Interviewer: A methionine on one of the target's helices sits in the middle of this site, with several binder side chains gathered around it. The target is bacterial Replication initiator protein A, and the binder is a 64-residue minibinder.

The target sequence is: MNYLSTMSDIPEFATTVLESGQFYVPRPLMEHCLPEFGANGVTAYALLLDRLRKPIDFIYKGQDDEGNIFIYFSNEDLAEALNCSKTTVISVKKILAQKHLIVEVKQGLGQPNRIYLTDEILSYY

The starting binder is: SKEEKQKLMQEAHKTFYDSDLYELLTKSKESQFFLQPTPEGLVLIIKYRGITIEIKGSDMKIIN

The predicted pose of the binder on its target:
Amino acid sequence: MNYLSTMSDIPEFATTVLESGQFYVPRPLMEHCLPEFGANGVTAYALLLDRLRKPIDFIYKGQDDEGNIFIYFSNEDLAEALNCSKTTVISVKKILAQKHLIVEVKQGLGQPNRIYLTDEILSYY
Amino acid sequence: SKEEKQKLMQEAHKTFYDSDLYELLTKSKESQFFLQPTPEGLVLIIKYRGITIEIKGSDMKIIN
């Protein structure tokens, strides 16, 4: 299992025209996953994916000792963005993890969790 | 009751996702998908031939 490092790893992203403030949604999520994930699950994944566009600043996006890219995105921030409860965020992240689309790693000692985006999404294209 | 309303909403959502319309909208190359920021949060958008569908949580609207 490999991890995504940049948005350019996603097919068709470079040719997708978005207005300012809009977020890219991978087509296979709409085609294959929306009934199971719901709008909240699809929206959550698209937000997590968008964070790959950030520079490596160890605030929103970081890199581990093996060179893998990870992101930070708190349950609180996701709940605000989706306008839903933290319980709903936890539930949709569980679905994404069960599908192997993300891996979340606890760091302990009050440090935020690392979220890795996997290349599993590429198998849907 | 609150429980009854939640159950009806779940059945309505299931009907849409099993529908020919959902299949058409998600499989057509003419469809565009994106998230749109609004003051009330992010909304999942499907655009198809001038029709806009807004999906947020369990709620859905069709806008011409």

How do they meet?

Designer: All structures here are predicted, and each outcome is computed from the modelled interface rather than measured. That methionine is the target's M30, touched by the binder's Y22, T26, F33, L44 and I46. Nearby, L35 in the binder's first strand pairs its backbone with target F23.

Interviewer: The first round makes Y22E and F33S. What happens?

Designer: The variant scores far below the start. Y22, on helix 2, had hydrogen-bonded to the target's M30 backbone and rested against L34 and P35, while F33, on strand 1, covered target V25, R27 and M30. No reliable pose emerges. Losing aromatic cover over these largely nonpolar surfaces may be why, though either substitution could be responsible.

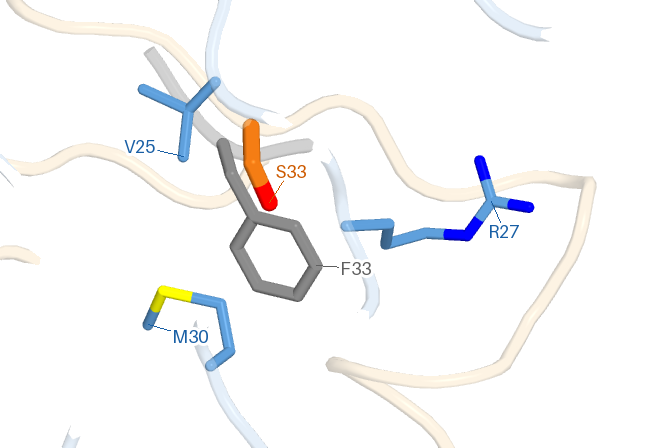
F33S beside target V25, R27 and M30, with the old side chain gray, the new one orange and target residues blue. In every panel, a dashed line is a polar contact in that particular model; some don't hold up in repeat predictions, and the text doesn't count them.

Interviewer: What about F33L with L35E?

Designer: Computed binding goes down sharply, again with no dependable pose. Besides altering F33, this puts a charge where L35 lay among target F23, V25, T43, A46 and L47, a mostly hydrophobic patch that probably suits a carboxylate poorly.

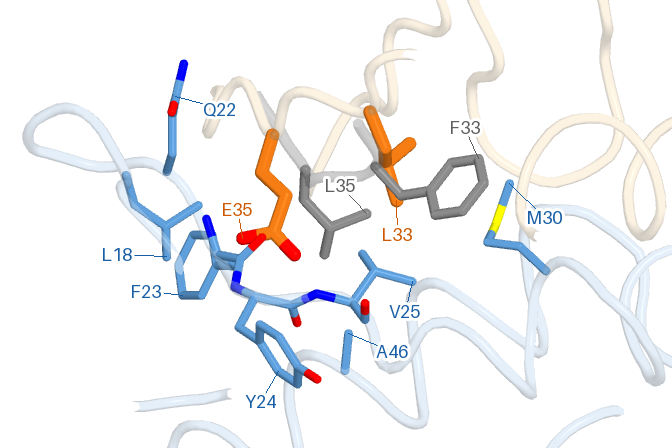
L35E and F33L laid onto the earlier pose, near target F23, V25, M30 and A46.

Interviewer: And Q6N with P39K?

Designer: This ranks far higher and becomes the current lead. The pose shifts, and where Q6 on helix 1 had no stable contact, N6 hydrogen-bonds to target N40 and the L82 backbone and touches N83. Binder K2 also reaches target N83 and C84, while a few contacts elsewhere lapse. Loop position 39 makes no lasting contact either way, so the shorter amide is the likelier cause, though it isn't isolated.

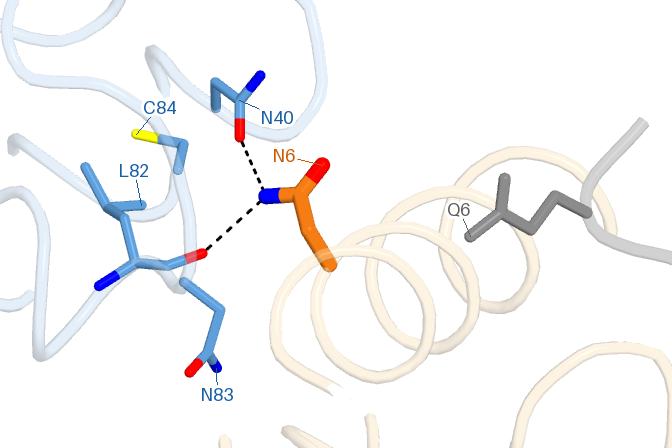
Q6N near target N40, L82, N83 and C84, with the old binder laid onto the new pose.

Interviewer: From there, how do N6V and F16L fare?

Designer: The modelled interaction gets weaker. V6 still touches target N83, but its side chain cannot hydrogen-bond to N40 or L82. Further along helix 1, L16 only grazes target M30, which F16 had leaned against. Both losses may matter.

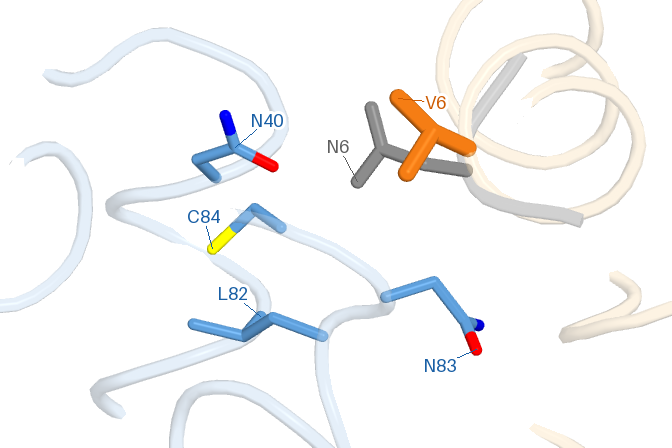
N6V beside target N40, L82, N83 and C84.

Interviewer: What comes of Y22K and F34P?

Designer: They are computed to be strongly unfavorable. K22 loses the tyrosine's hydrogen bonds to the target's M30 and E31 backbone. P34 keeps target Y24 but loses Q22, and proline may distort strand 1. The binder shifts, and its K2 leaves target N83 and C84.

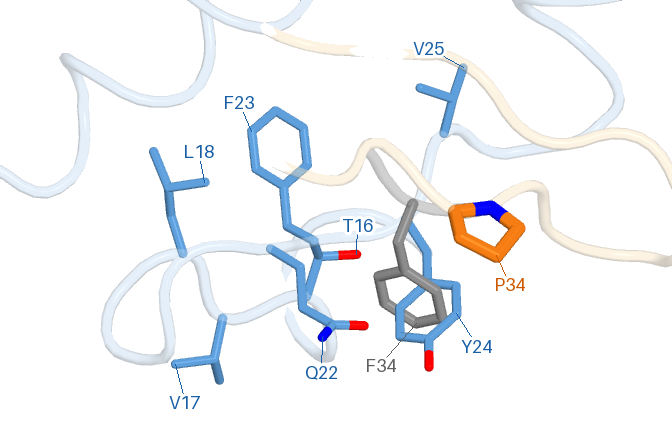
F34P near target L18, Q22, F23 and Y24.

Interviewer: How about Q32E and P37K?

Designer: The ranking hardly moves, so the current lead stays. On strand 1, E32 turns a faint contact with target T16 into a hydrogen bond, and K37 adds a backbone bond to target G21 while still touching F23. Binder F34 loses target Q22, which may offset those gains.

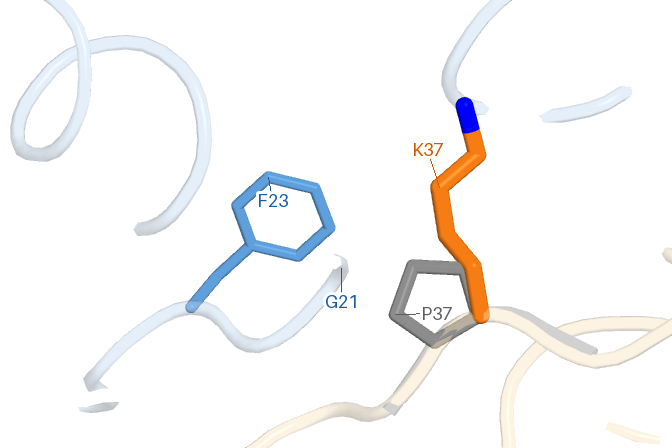
P37K beside target G21 and F23.

Interviewer: Next come K29Q and F33K.

Designer: That pair ranks far lower, with no trustworthy pose. Loop residue K29 only brushed target R27, whereas F33 paired backbones with target V25 and lay over R27 and M30. I suspect F33K, which replaces a ring with a positive charge beside an arginine.

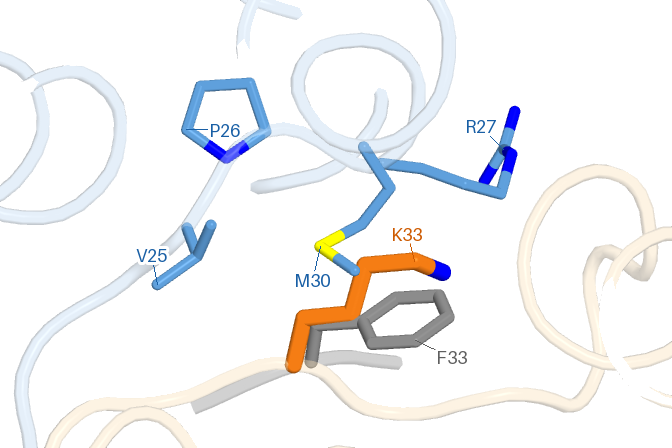
F33K near target V25, P26, R27 and M30.

Interviewer: What do M9L and Q32K do?

Designer: Computed binding drops a long way. M9, on helix 1, had sat against target A39, N40 and T43, and Q32 had skimmed T16. Neither replacement holds a contact in the shifted pose, and binder K2 disengages too. This round cannot apportion the loss between them.

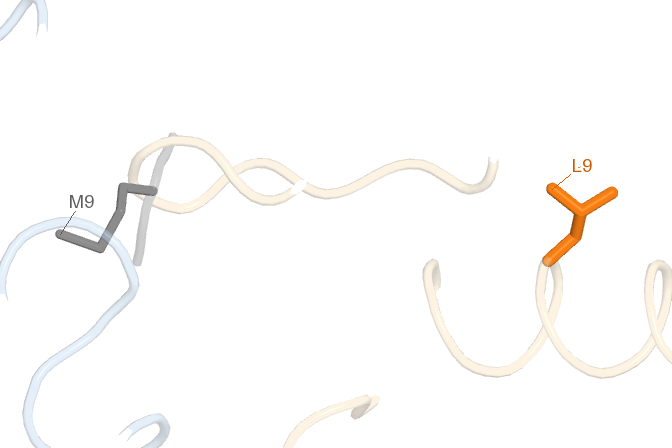
M9L with the old binder laid onto the new pose and no target residue close enough to draw.

Interviewer: And Y17V with F34G?

Designer: It scores level with the current lead. V17, on helix 1, keeps the contact with target L34. G34 gives up the ring's packing against target Q22 and Y24, but binder I45 picks up Q22, and binder Q32 and K47 reach target V17, perhaps compensating.

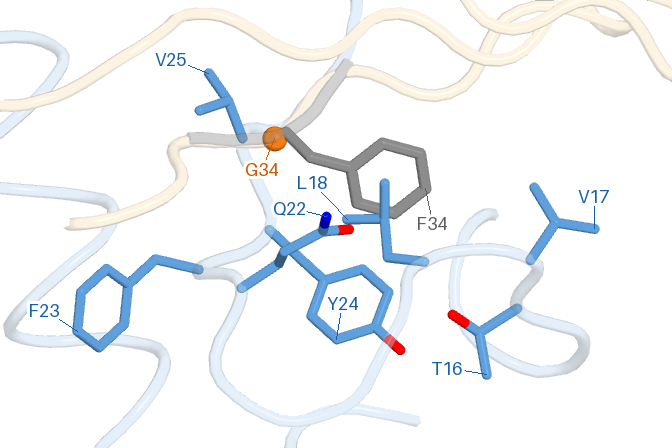
F34G near target L18, Q22, F23, Y24 and V25.

Interviewer: Suppose P37K is paired with L44F.

Designer: Predicted binding is essentially unchanged. K37 again bonds to the target's G21 backbone, now resting on G21 instead of F23. On strand 2, F44 meets target M30 just as leucine did, so the larger side chain finds no new partner.

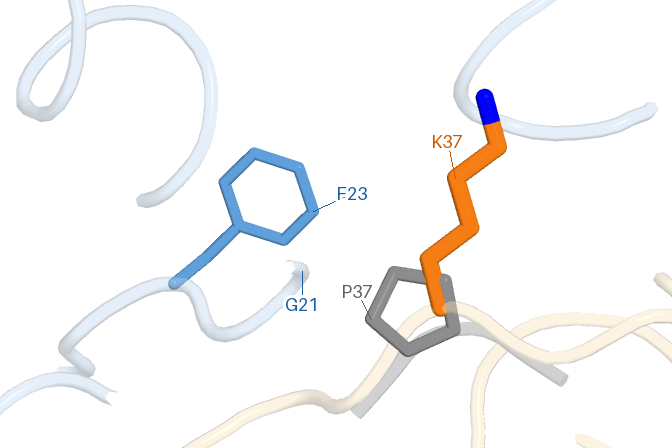
P37K with target G21 and F23.

Interviewer: What follows from S31T and F34Y?

Designer: The modelled interaction gets much weaker. Loop residue 31 goes from a glancing contact to a backbone hydrogen bond with target R27, and Y34 trades target Y24 for L18 while keeping Q22. The pose moves, however, and binder K2 loses its hold. The local contacts don't explain why such modest substitutions move it.

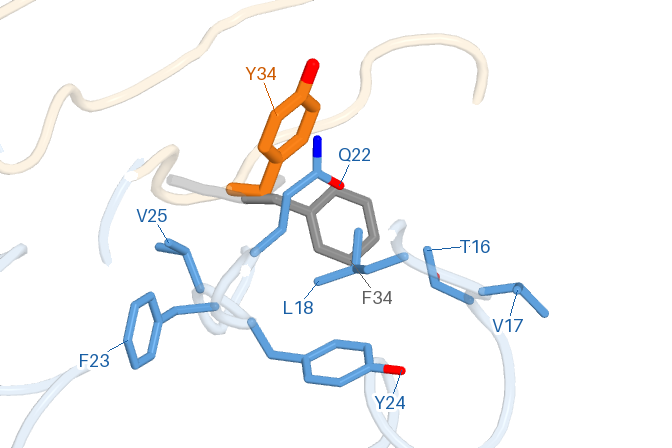
F34Y near target L18, Q22 and Y24.

Interviewer: Then F16Y and L35A?

Designer: These score far below the current lead. A35 keeps its backbone pairing with target F23, but a methyl group cannot replace leucine's packing against F23, V25 and T43. Y16 loses target M30, and the binder shifts, releasing K2. Lost hydrophobic contact at either position could account for it.

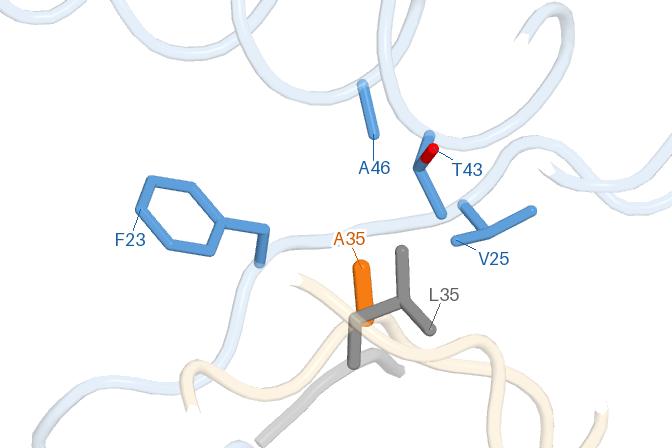
L35A beside target F23, V25, T43 and A46.

Interviewer: What if M9L comes with T26V?

Designer: The pair is computed to be about neutral. L9 retains target A39 and T43, while binder Q10 hydrogen-bonds to N40. On helix 2, V26 preserves threonine's backbone bond to target R27 and its packing against M30 and E31. So leucine can fit at 9, which casts suspicion on Q32K, or the combination, in the earlier round.

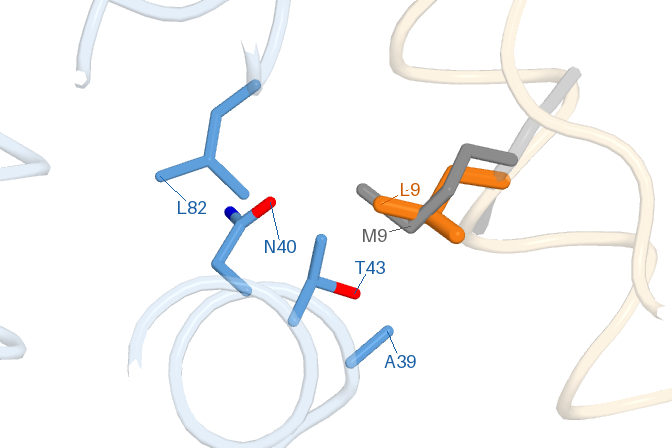
M9L near target A39, N40, T43 and L82.

Interviewer: How do T26H and F33V compare?

Designer: They rank lower. H26 hydrogen-bonds to target E31 but gives up R27 and M30. V33 keeps the backbone pairing with target V25 and touches M30, yet no longer covers R27. Reduced contact with that arginine is a plausible shared cost.

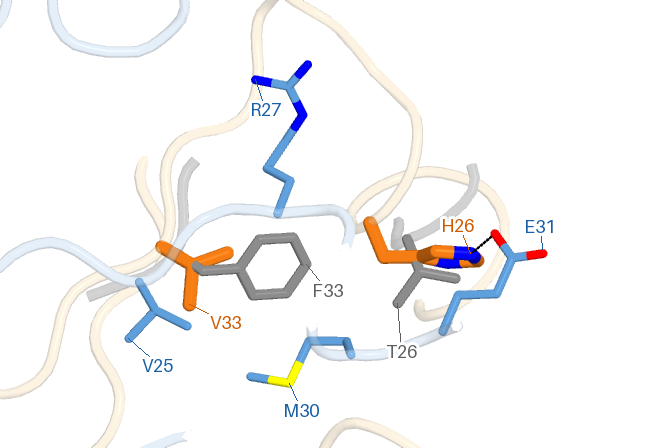
F33V and T26H beside target V25, R27, M30 and E31.

Interviewer: And Y22R with Q32E?

Designer: Computed binding falls steeply. R22 lies against target L34 and P35 instead of bonding to the M30 and E31 backbone, E32 merely skims target R27, and binder K2 detaches as the pose shifts. Since Q32E was tolerated before, losing the tyrosine looks the likelier cause.

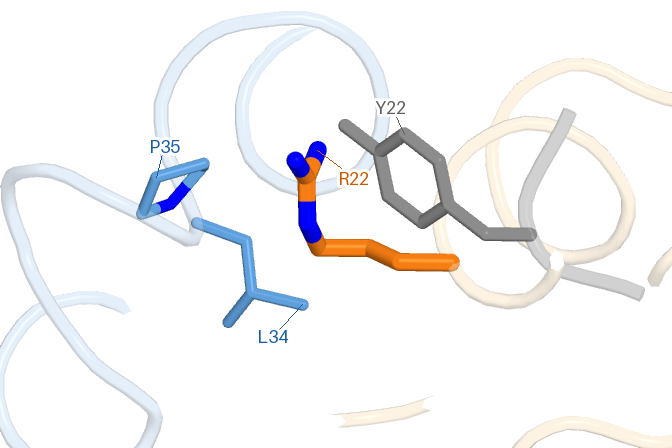
Y22R near target L34 and P35, with the old binder laid onto the new pose.

Interviewer: What about two arginines, K5R and S31R?

Designer: The result is computed to be unfavorable. On helix 1, R5 adds a hydrogen bond to target N83, which lysine already touched, and the formerly peripheral position 31 forms a salt bridge with target E31. But binder T26 loses target R27 and M30, which may cost more than the new polar contacts return.

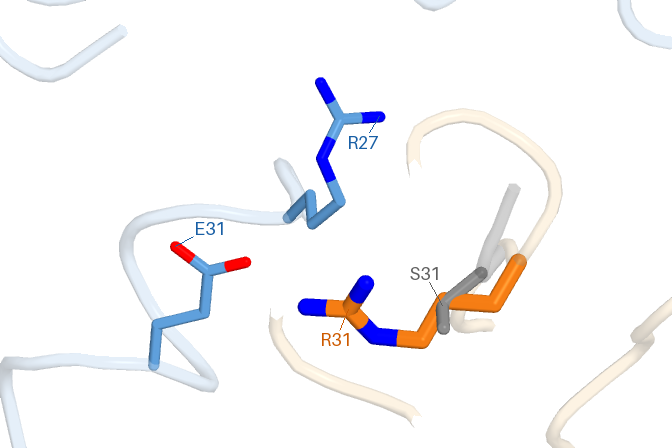
S31R beside target R27 and E31.

Interviewer: What happens with H13F and I55V?

Designer: The modelled interaction gets stronger, making this the current lead. H13, on helix 1, touched target M30 and A39, and F13 adds L34 and V42. A nonpolar ring seems to fill that hydrophobic patch better than histidine. Position 55, on strand 3, has no persistent contact before or after, so F13 probably contributes more, though it isn't tested alone.

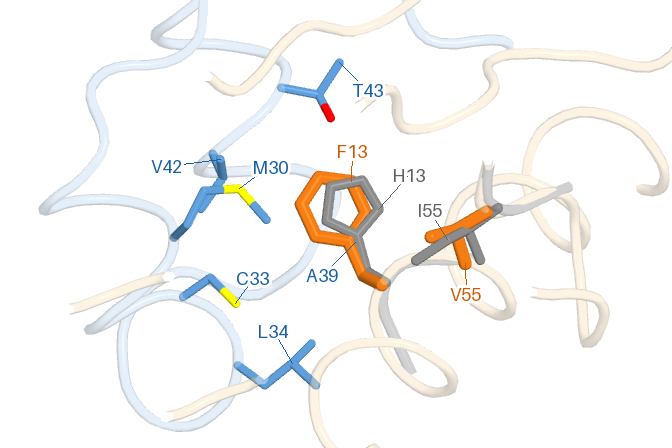
H13F and I55V with target M30, L34, A39 and V42.

Interviewer: On that design, what do F33Y and L42N give?

Designer: They rank about even, and aren't kept. Y33 preserves the backbone pairing with target V25 and the ring's contact with R27 and M30. On strand 2, N42 hydrogen-bonds to the backbone of target A81, which leucine scarcely reached, while binder S28 loses its bond to target R27.

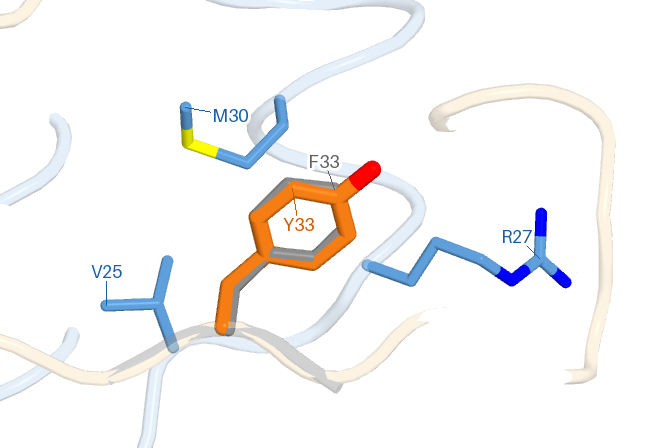
F33Y beside target V25, R27 and M30.

Interviewer: And A12S with S31A?

Designer: Computed binding holds steady. Position 12, on helix 1, has no regular target partner in either form, and position 31 only brushes target R27 throughout, so there seems little to gain or lose.

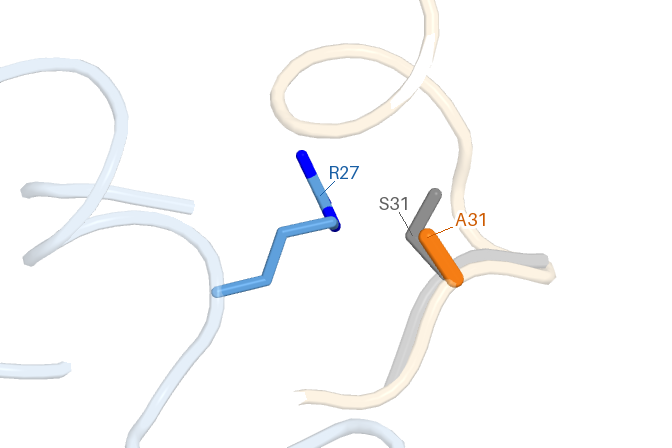
S31A beside target R27.

Interviewer: Which design comes out on top?

Designer: The one carrying Q6N, H13F, P39K and I55V, which scores far above the start and has a confidently predicted interface.

Its sequence is: SKEEKNKLMQEAFKTFYDSDLYELLTKSKESQFFLQPTKEGLVLIIKYRGITIEVKGSDMKIIN

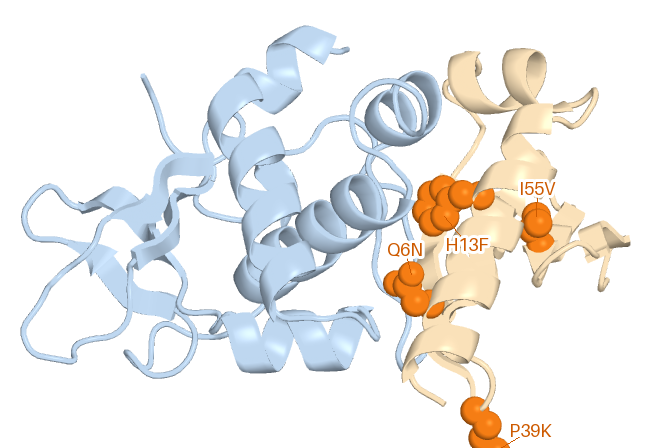
The whole final complex, with the target pale blue, the binder pale orange and side chains that differ from the start as orange spheres.

Interviewer: So what does this target want from a binder?

Designer: The predictions favor hydrophobic cover around target M30, flanked by hydrogen bonds, though paired substitutions make each position's role an inference. On binder helix 1, they favor asparagine at 6 for target N40 and L82, phenylalanine at 13 and probably 16 by target M30, and methionine or leucine at 9. Binder K2 on target N83 and C84 marks the preferred pose.

On helix 2, they favor tyrosine at 22, bonding to the target backbone, and threonine or valine at 26. Strand 1 pairs with target F23 and V25, and does best with an aromatic ring at 33 and leucine at 35.

They disfavor charges at binder positions 22, 33 and 35, and smaller side chains at 33 and 35. Position 34 tolerates glycine, but proline and tyrosine there both accompany large losses. Extra polar contacts at the rim bring no computed gain here, and are best avoided where they displace packing around target M30.